# Mutating a minibinder against a CopG family protein

A methionine on a β-strand sits at the centre of this binding site, within reach of both helices of the binder. It belongs to the target, a CopG family ribbon-helix-helix protein from a Euryarchaeota archaeon.

Target sequence: MSIMSVSLPDPLVDQMDALTKERGFAGRSDFVRAAVREFVQQLGSDPIRGGRRSATITLLYPEELERRVAEVAHDNSKVITSMMHTNAGKGRCVTVYIVEGETDAIQRLTVRFKGLRDTDVVRTTYLDPTEPPK

The 63-residue starting minibinder: SKKKFSKRFKKLIKPLTKIFKKIIKDFVKKNDDDDDDDDDDIRKIISLVDLFAAFVLAILRNS

In silico complex, binder last:
């Protein structure tokens, strides 16, 4: 068993404490352990079968992160078909990327966004995963 | 024939994108003067973005 310390933004800590109580976790450590286990499983999973797919990737993030988000998108421009970017107020930006490509490429892009420090929301929603284009 | 699908999709998405950007910008502008809870405002913005994404996916399914 290893012990480590982490620094988290106060709003995230407040949200974590509320969820820990609501969902019956014994404490912060138990919540964090469960969250890390879930994320590690997501990163280590085999690519989702289904070949070439379409999806949306929604991001909510602090304005200060805009440059890093743009860099990730640029590095993955091959799968990005369109995007919507706008100011969300309160020092936040919201961006929706419309993506089309191999499932593993879309998954890798999603993981890159989730790995950015301080992203508030990263949500990938696949078009009905079994429906071919018509 | 494969290229036809991609061009049609982009033509449909562009005006939708403009509409939702305006809706979100108008919401943000209206709530700058408001005392309302910041968490409630962000929740509403996420709902608008989710609606945009739902329309995009519907277009992909039925284009």
């Amino acid at each position: 068993m290893s012990i480590m310390s982490v620094s988290l933004p106060d709003p995230l800590v407040d949200q974590m404490d509320a969820l820990t109580k609501e969902r019956g976790f014994a404490g912060r450590s138990d919540f964090v352990r469960a969250a890390v286990r879930e994320f590690v499983q997501q990163l280590g999973s085999d690519p989702i079968r289904g070949g070439r797919r379409s999806a949306t990737i929604t991001l909510l993030y602090p304005e200060e992160l805009e440059r890093r988000v743009a860099e990730v998108a640029h590095d993955n421009s091959k799968v990005i078909t369109s995007m919507m970017h706008t100011n969300a107020g309160k020092g936040r930006c919201v961006t929706v990327y419309i993506v089309e490509g191999e499932t593993d490429a879309i998954q890798r892009l999603t993981v890159r966004f989730k790995g950015l420090r301080d992203t508030d929301v990263v949500r990938t929603t696949y078009l009905d995963p079994t429906e071919p284009p018509k | 024939s494969k290229k036809k699908f991609s061009k049609r999709f982009k033509k449909l998405i562009k005006p939708l994108t403009k509409i939702f950007k305006k809706i979100i910008k108008d919401f943000v502008k209206k709530n700058d003067d408001d005392d309302d809870d910041d968490d409630d405002d962000i929740r509403k913005i996420i709902s608008l973005v989710d609606l945009f994404a739902a329309f995009v996916l519907a277009i992909l399914r039925n284009s």

All structures and effects described here were computed, not measured. Each round mutated the parent, meaning the best design so far, and was compared with it.

## Round 1: Ile24 to Leu

Mutating Ile24 to Leu in the binder's first helix was predicted to impair binding. The isoleucine had rested against target Thr86, whereas the variant could not be placed reliably. Both side chains are nonpolar and equal in size, so shape probably mattered.

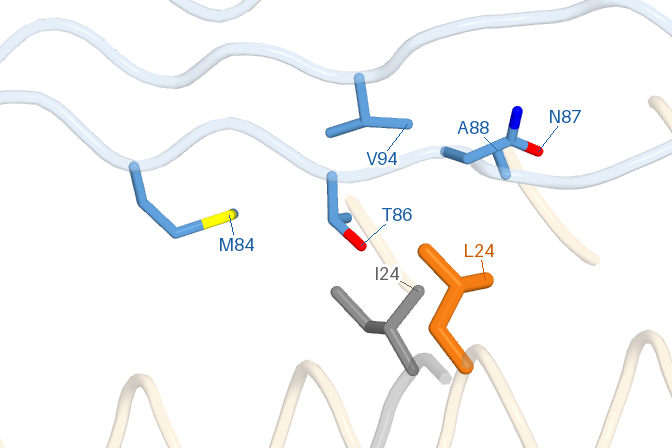
Ile24 to Leu near target Met84 and Thr86, with the old side chain gray, the new one orange and target residues blue. These views use one predicted model apiece and draw its polar contacts as dashes; only those that persist from model to model count as bonds in the text.

## Round 2: Phe9 to Leu

Changing Phe9 to Leu, also in the first helix, left predicted binding about the same. The ring had lain against target Thr81 and Ile98, while leucine only grazed Thr81. That packing seemed dispensable, but without a gain the parent stayed.

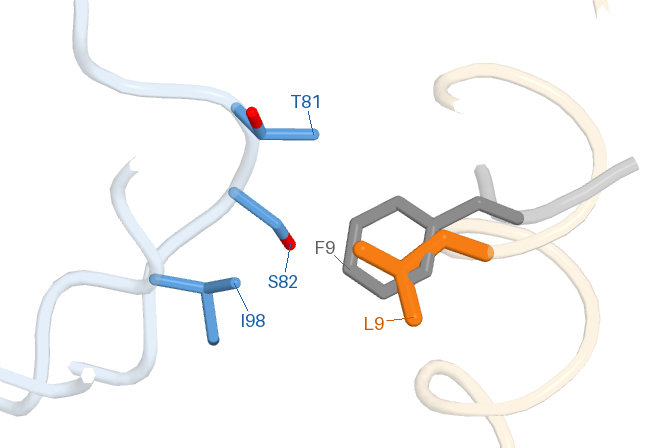
Phe9 to Leu beside target Thr81 and Ile98.

## Round 3: Ile24 to Asn

Ile24 to Asn was predicted to impair binding severely. No dependable bound arrangement emerged, so the cause is uncertain, though a polar amide may be a poor substitute for hydrocarbon against target Thr86.

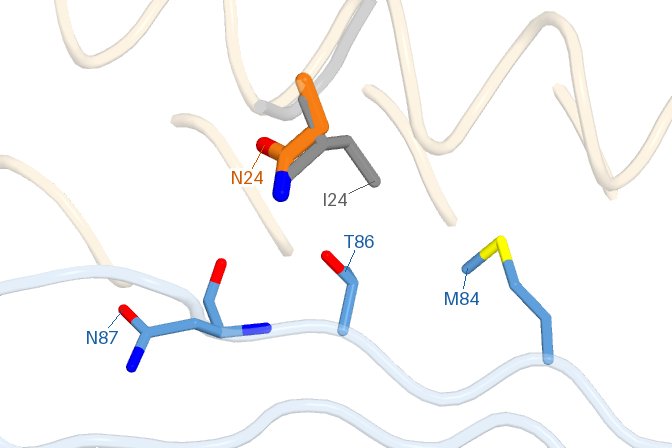
Ile24 to Asn, overlaid on the parent's pose, near target Met84 and Thr86.

## Round 4: Ile24 to Glu and Asp41 to Trp

Together, Ile24 to Glu and Asp41 to Trp greatly impaired predicted binding. In the parent, Ile24 met target Thr86, and Asp41, in the second helix, formed a salt bridge with target Lys90. The variant's placement was uncertain, and neither mutation could be blamed individually.

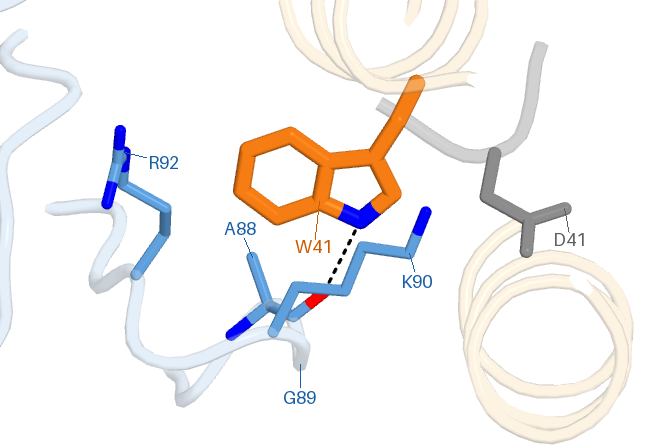
Asp41 to Trp near target Ala88, Lys90 and Arg92.

## Round 5: Ala53 to His

A large loss of predicted binding followed Ala53 to His in the second helix. Alanine's methyl group had sat against target Thr56. A polar ring may fit badly there, although the modelled complex was too uncertain to show this.

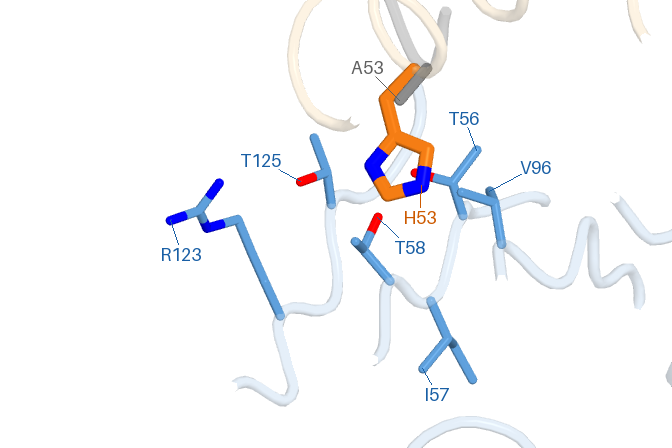
Ala53 to His, overlaid on the parent's pose, near target Thr56, Thr58 and Thr125.

## Round 6: Ile46 to Leu

Ile46 to Leu in the second helix was predicted to improve binding greatly, and the variant became the parent. Both side chains contacted target Leu60, while elsewhere binder Arg61 lost its salt bridge with target Asp128. Leucine branches farther from the backbone and generally suits helices better, which may have helped, but the contacts alone did not explain the gain.

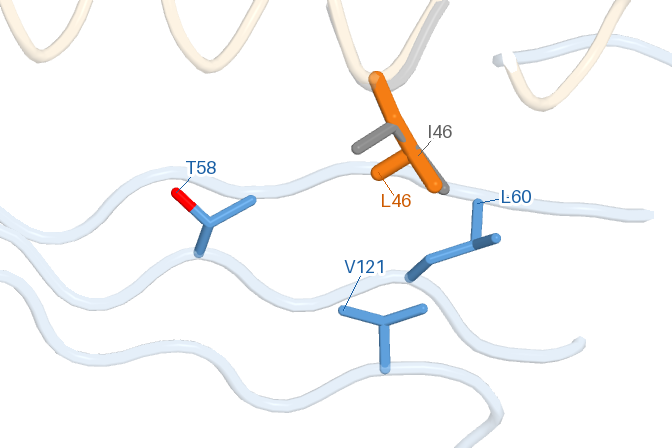
Ile46 to Leu near target Leu60 and Val121, with the old binder overlaid on the new pose.

## Round 7: Val56 to Ala

Trimming Val56 to Ala in the second helix improved predicted binding and was carried forward. Valine had touched target Thr56 and Ile98. Alanine kept only Ile98, which binder Phe52 now reached too. The smaller residue may have let its aromatic neighbour settle onto this nonpolar patch.

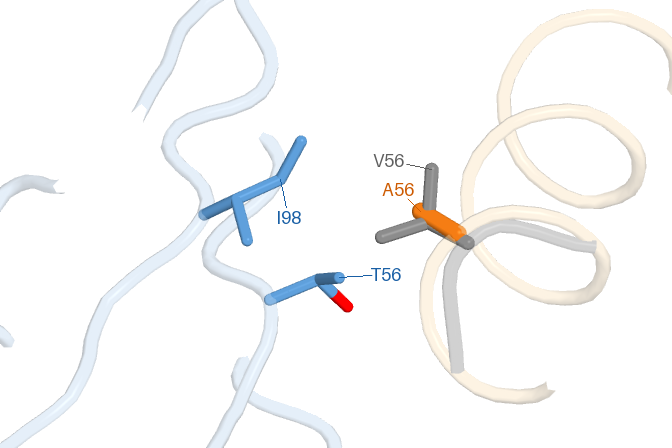
Val56 to Ala beside target Thr56 and Ile98.

## Round 8: Thr17 to Asp

In the first helix, Thr17 to Asp was predicted to impair binding sharply. Aspartate still met target Met84, as threonine had, but the binder shifted position. Holding a charge against a nonpolar methionine was plausibly costly, and threonine's shape may also have mattered.

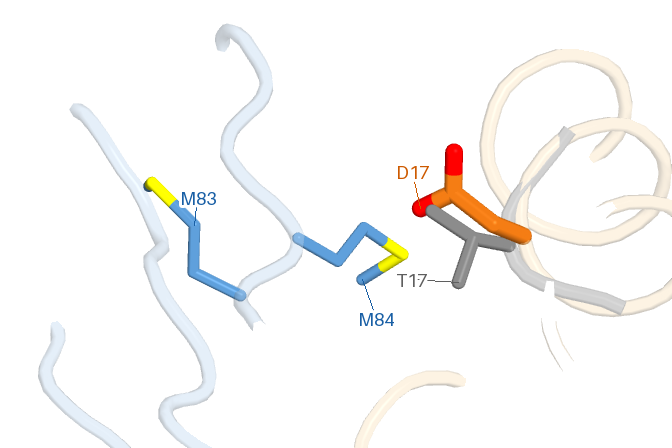
Thr17 to Asp beside target Met83 and Met84.

## Round 9: Lys25 to Arg and Ala53 to Val

Pairing Lys25 to Arg with Ala53 to Val made little difference to predicted binding, and neither was kept. Position 25, in the first helix, only brushed target Thr86 with either side chain. Val53 retained target Thr56 and added Val96, but binder Phe52 and Ala56 lost target Ile98, and binder Leu57 lost target Ala55. Gains and losses may have cancelled.

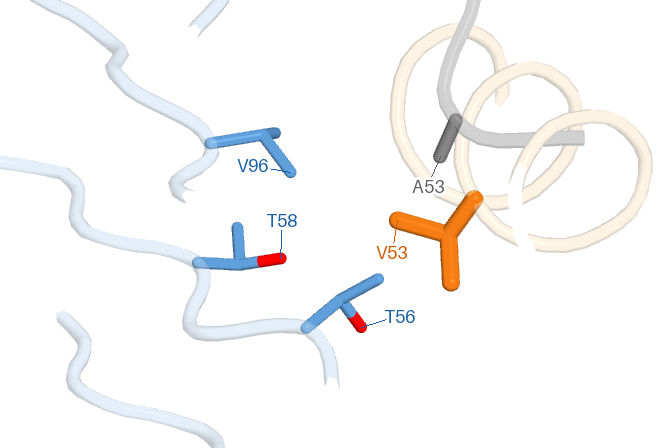
Ala53 to Val near target Thr56, Thr58 and Val96.

## Round 10: Ala53 to Thr

Predicted binding fell steeply with Ala53 to Thr. The binder moved, and residue 53 traded target Thr56 for Thr125. Despite new contacts elsewhere, binder Val49, Phe52 and Ala56 lost target Val94, Met84 and Ile98, respectively. Because threonine resembles valine in size, its hydroxyl was a likelier cause than its bulk.

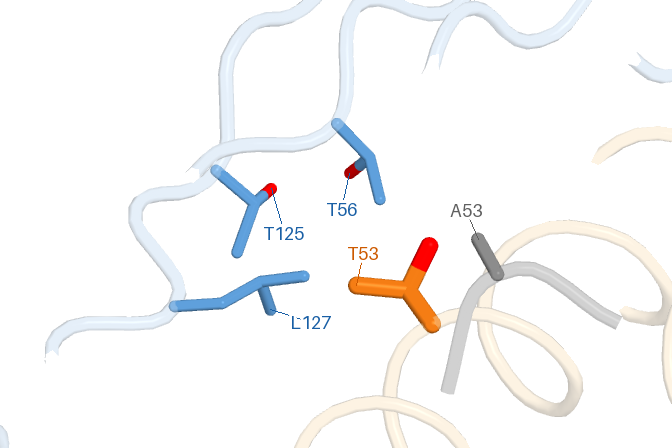
Ala53 to Thr near target Thr56 and Thr125.

## Round 11: Ile42 to Phe

Ile42 to Phe in the second helix was predicted to leave binding essentially unchanged. Isoleucine had skimmed target Leu60, Ala88 and Arg92, whereas the ring pressed against these and Lys90. More contact brought no evident benefit, so Ile42 stayed.

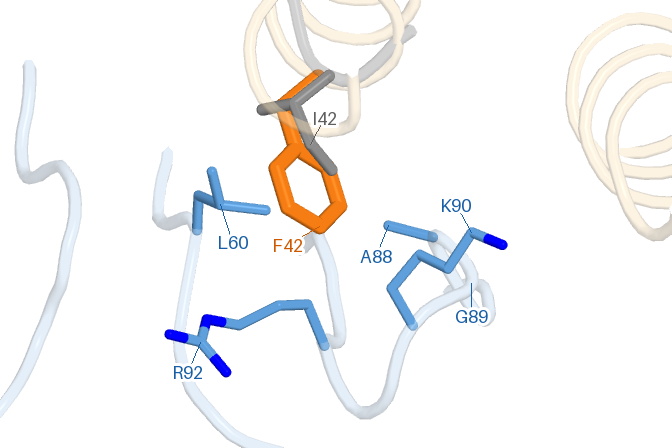
Ile42 to Phe among target Leu60, Ala88, Lys90 and Arg92.

## Round 12: Thr17 to Leu and Arg61 to Leu

The combination of Thr17 to Leu and Arg61 to Leu was predicted to impair binding heavily. Thr17 had leaned on target Met84, and Arg61, late in the second helix, on target Leu127. The variant had no trustworthy placement, and this round alone could not separate the mutations.

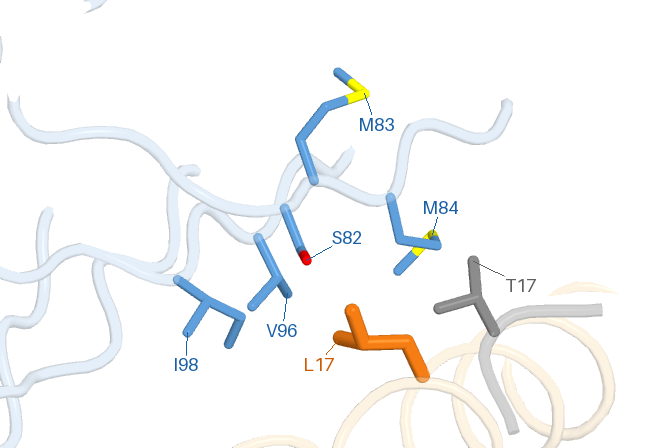
Thr17 to Leu near target Met84, Val96 and Ile98.

## Round 13: Asp41 to His and Val49 to Ala

Asp41 to His and Val49 to Ala, both in the second helix, were together predicted to improve binding, and both entered the parent. Asp41 by now made only glancing contact with target Lys90. Histidine packed against that lysine and hydrogen-bonded to the backbone of target Ala88. Val49 had rested on target Val94, whereas alanine only grazed Thr58, Val94 and Val96.

Elsewhere, binder Ile24 gained target Met84, and binder Ile42 gained target Leu60 and Arg92. The hydrogen bond, the room freed by alanine, or both could have been responsible.

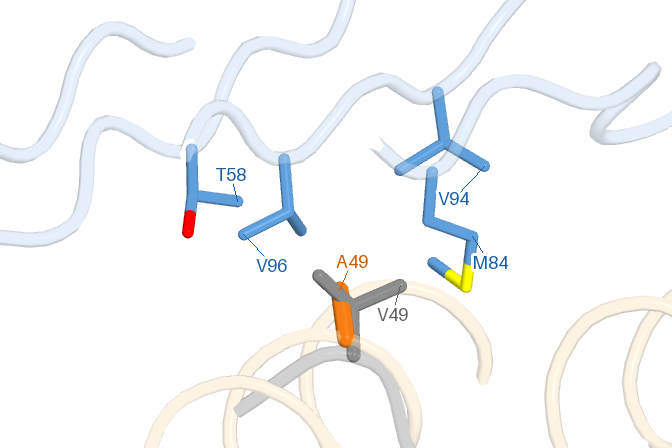
Val49 to Ala near target Thr58, Val94 and Val96.

## Round 14: Ala53 to Arg

Mutating Ala53 to Arg impaired predicted binding. Arginine kept target Thr56 and hydrogen-bonded to Thr125, but brought its positive charge close to target Arg123. Binder Asp38 and Leu57 also lost packing. Repulsion and disturbed contacts may have outweighed the new bond.

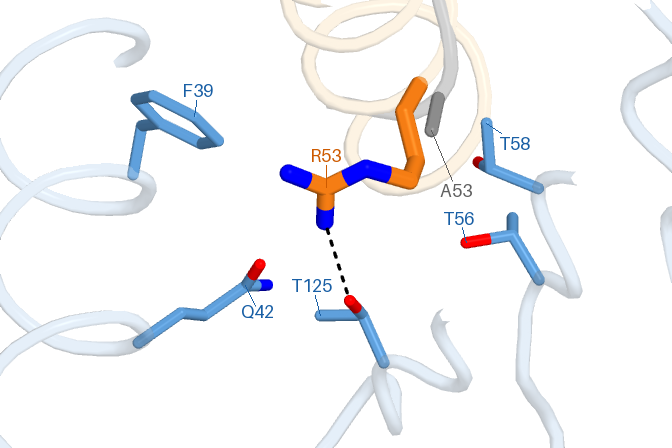
Ala53 to Arg near target Thr56 and Thr125, with the old binder overlaid on the new pose.

## Round 15: Lys21 to Gln

Predicted binding held steady with Lys21 to Gln in the first helix, and the parent was retained. Both residues lay against target Met84, and glutamine added a hydrogen bond to the backbone of target His85. The positive charge therefore appeared unnecessary.

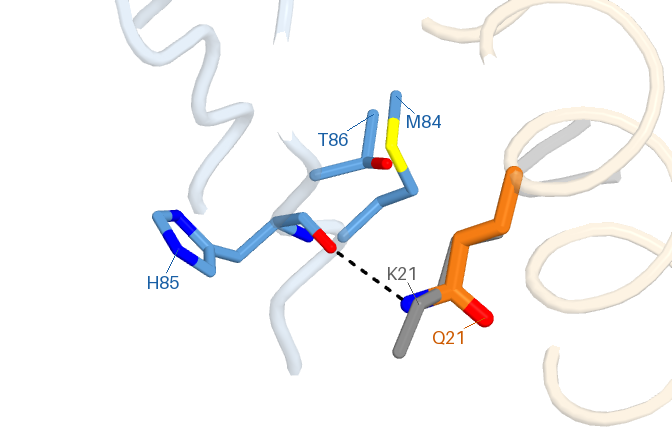
Lys21 to Gln beside target Met84 and His85.

## Round 16: Lys2 to Asn

Lys2 to Asn, in the binder's opening loop, had no appreciable effect on predicted binding and was not kept. Lysine had sat near the similarly charged target Arg52, while asparagine made no consistent contact. Any repulsion there was probably minor.

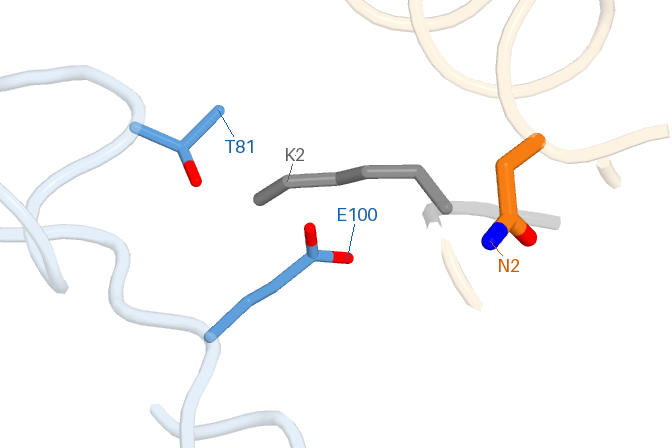
Lys2 to Asn with target Thr81 and Glu100.

## Round 17: Arg61 to Leu

Alone, Arg61 to Leu was predicted neither to improve nor to impair binding, so arginine stayed. Its packing against target Leu127 dwindled to a light touch with leucine. This tolerance pointed to Thr17 to Leu as the damaging mutation in round 12, although the parent had since changed.

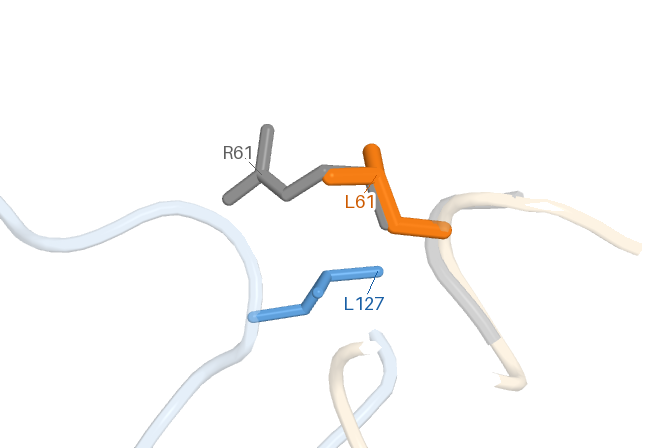
Arg61 to Leu beside target Leu127, with the old binder overlaid on the new pose.

## The resulting design

The best design was the parent established in round 13, carrying Asp41 to His, Ile46 to Leu, Val49 to Ala and Val56 to Ala. It was predicted to bind far better than the starting design, through a confidently modelled interface.

Final sequence: SKKKFSKRFKKLIKPLTKIFKKIIKDFVKKNDDDDDDDDDHIRKILSLADLFAAFALAILRNS

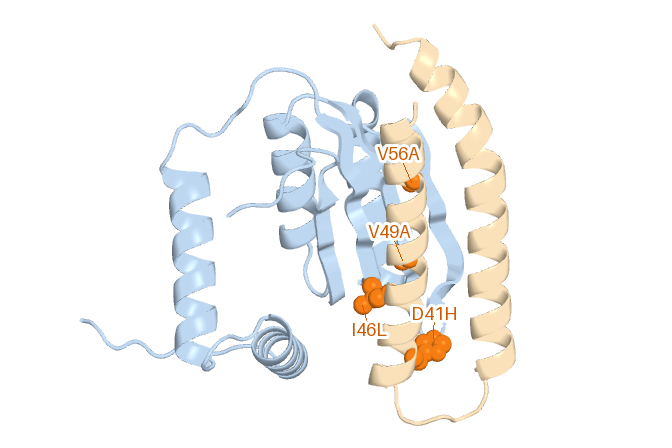
The final complex, with the target pale blue, the binder pale orange and the mutated side chains as orange spheres.

## What this target wants from a binder

The predictions favored mostly nonpolar packing across the target's strands. Binder Leu46, the largest gain, met target Leu60 and Val121. Binder Phe52 covered target Met84, Val96 and Ile98, Leu57 reached target Thr125 and Leu127, and Asp50 paired with target Arg123, though these three binder positions were never mutated.

Between these larger residues, the predictions favored small ones: alanine at binder position 56, and alanine at 49 when combined with histidine at 41, beside the target's Lys90 loop. Position 53 suited alanine and appeared to tolerate valine, while polar or charged His, Thr and Arg all fared worse.

On the first helix, Thr17 and Ile24 were best left in place around target Met84 and Thr86, since every variant altering either lost predicted binding, even with leucine. Binder positions 2, 9, 21, 42 and 61 tolerated the substitutions tried. Adding bulk simply to make more contacts was not rewarded.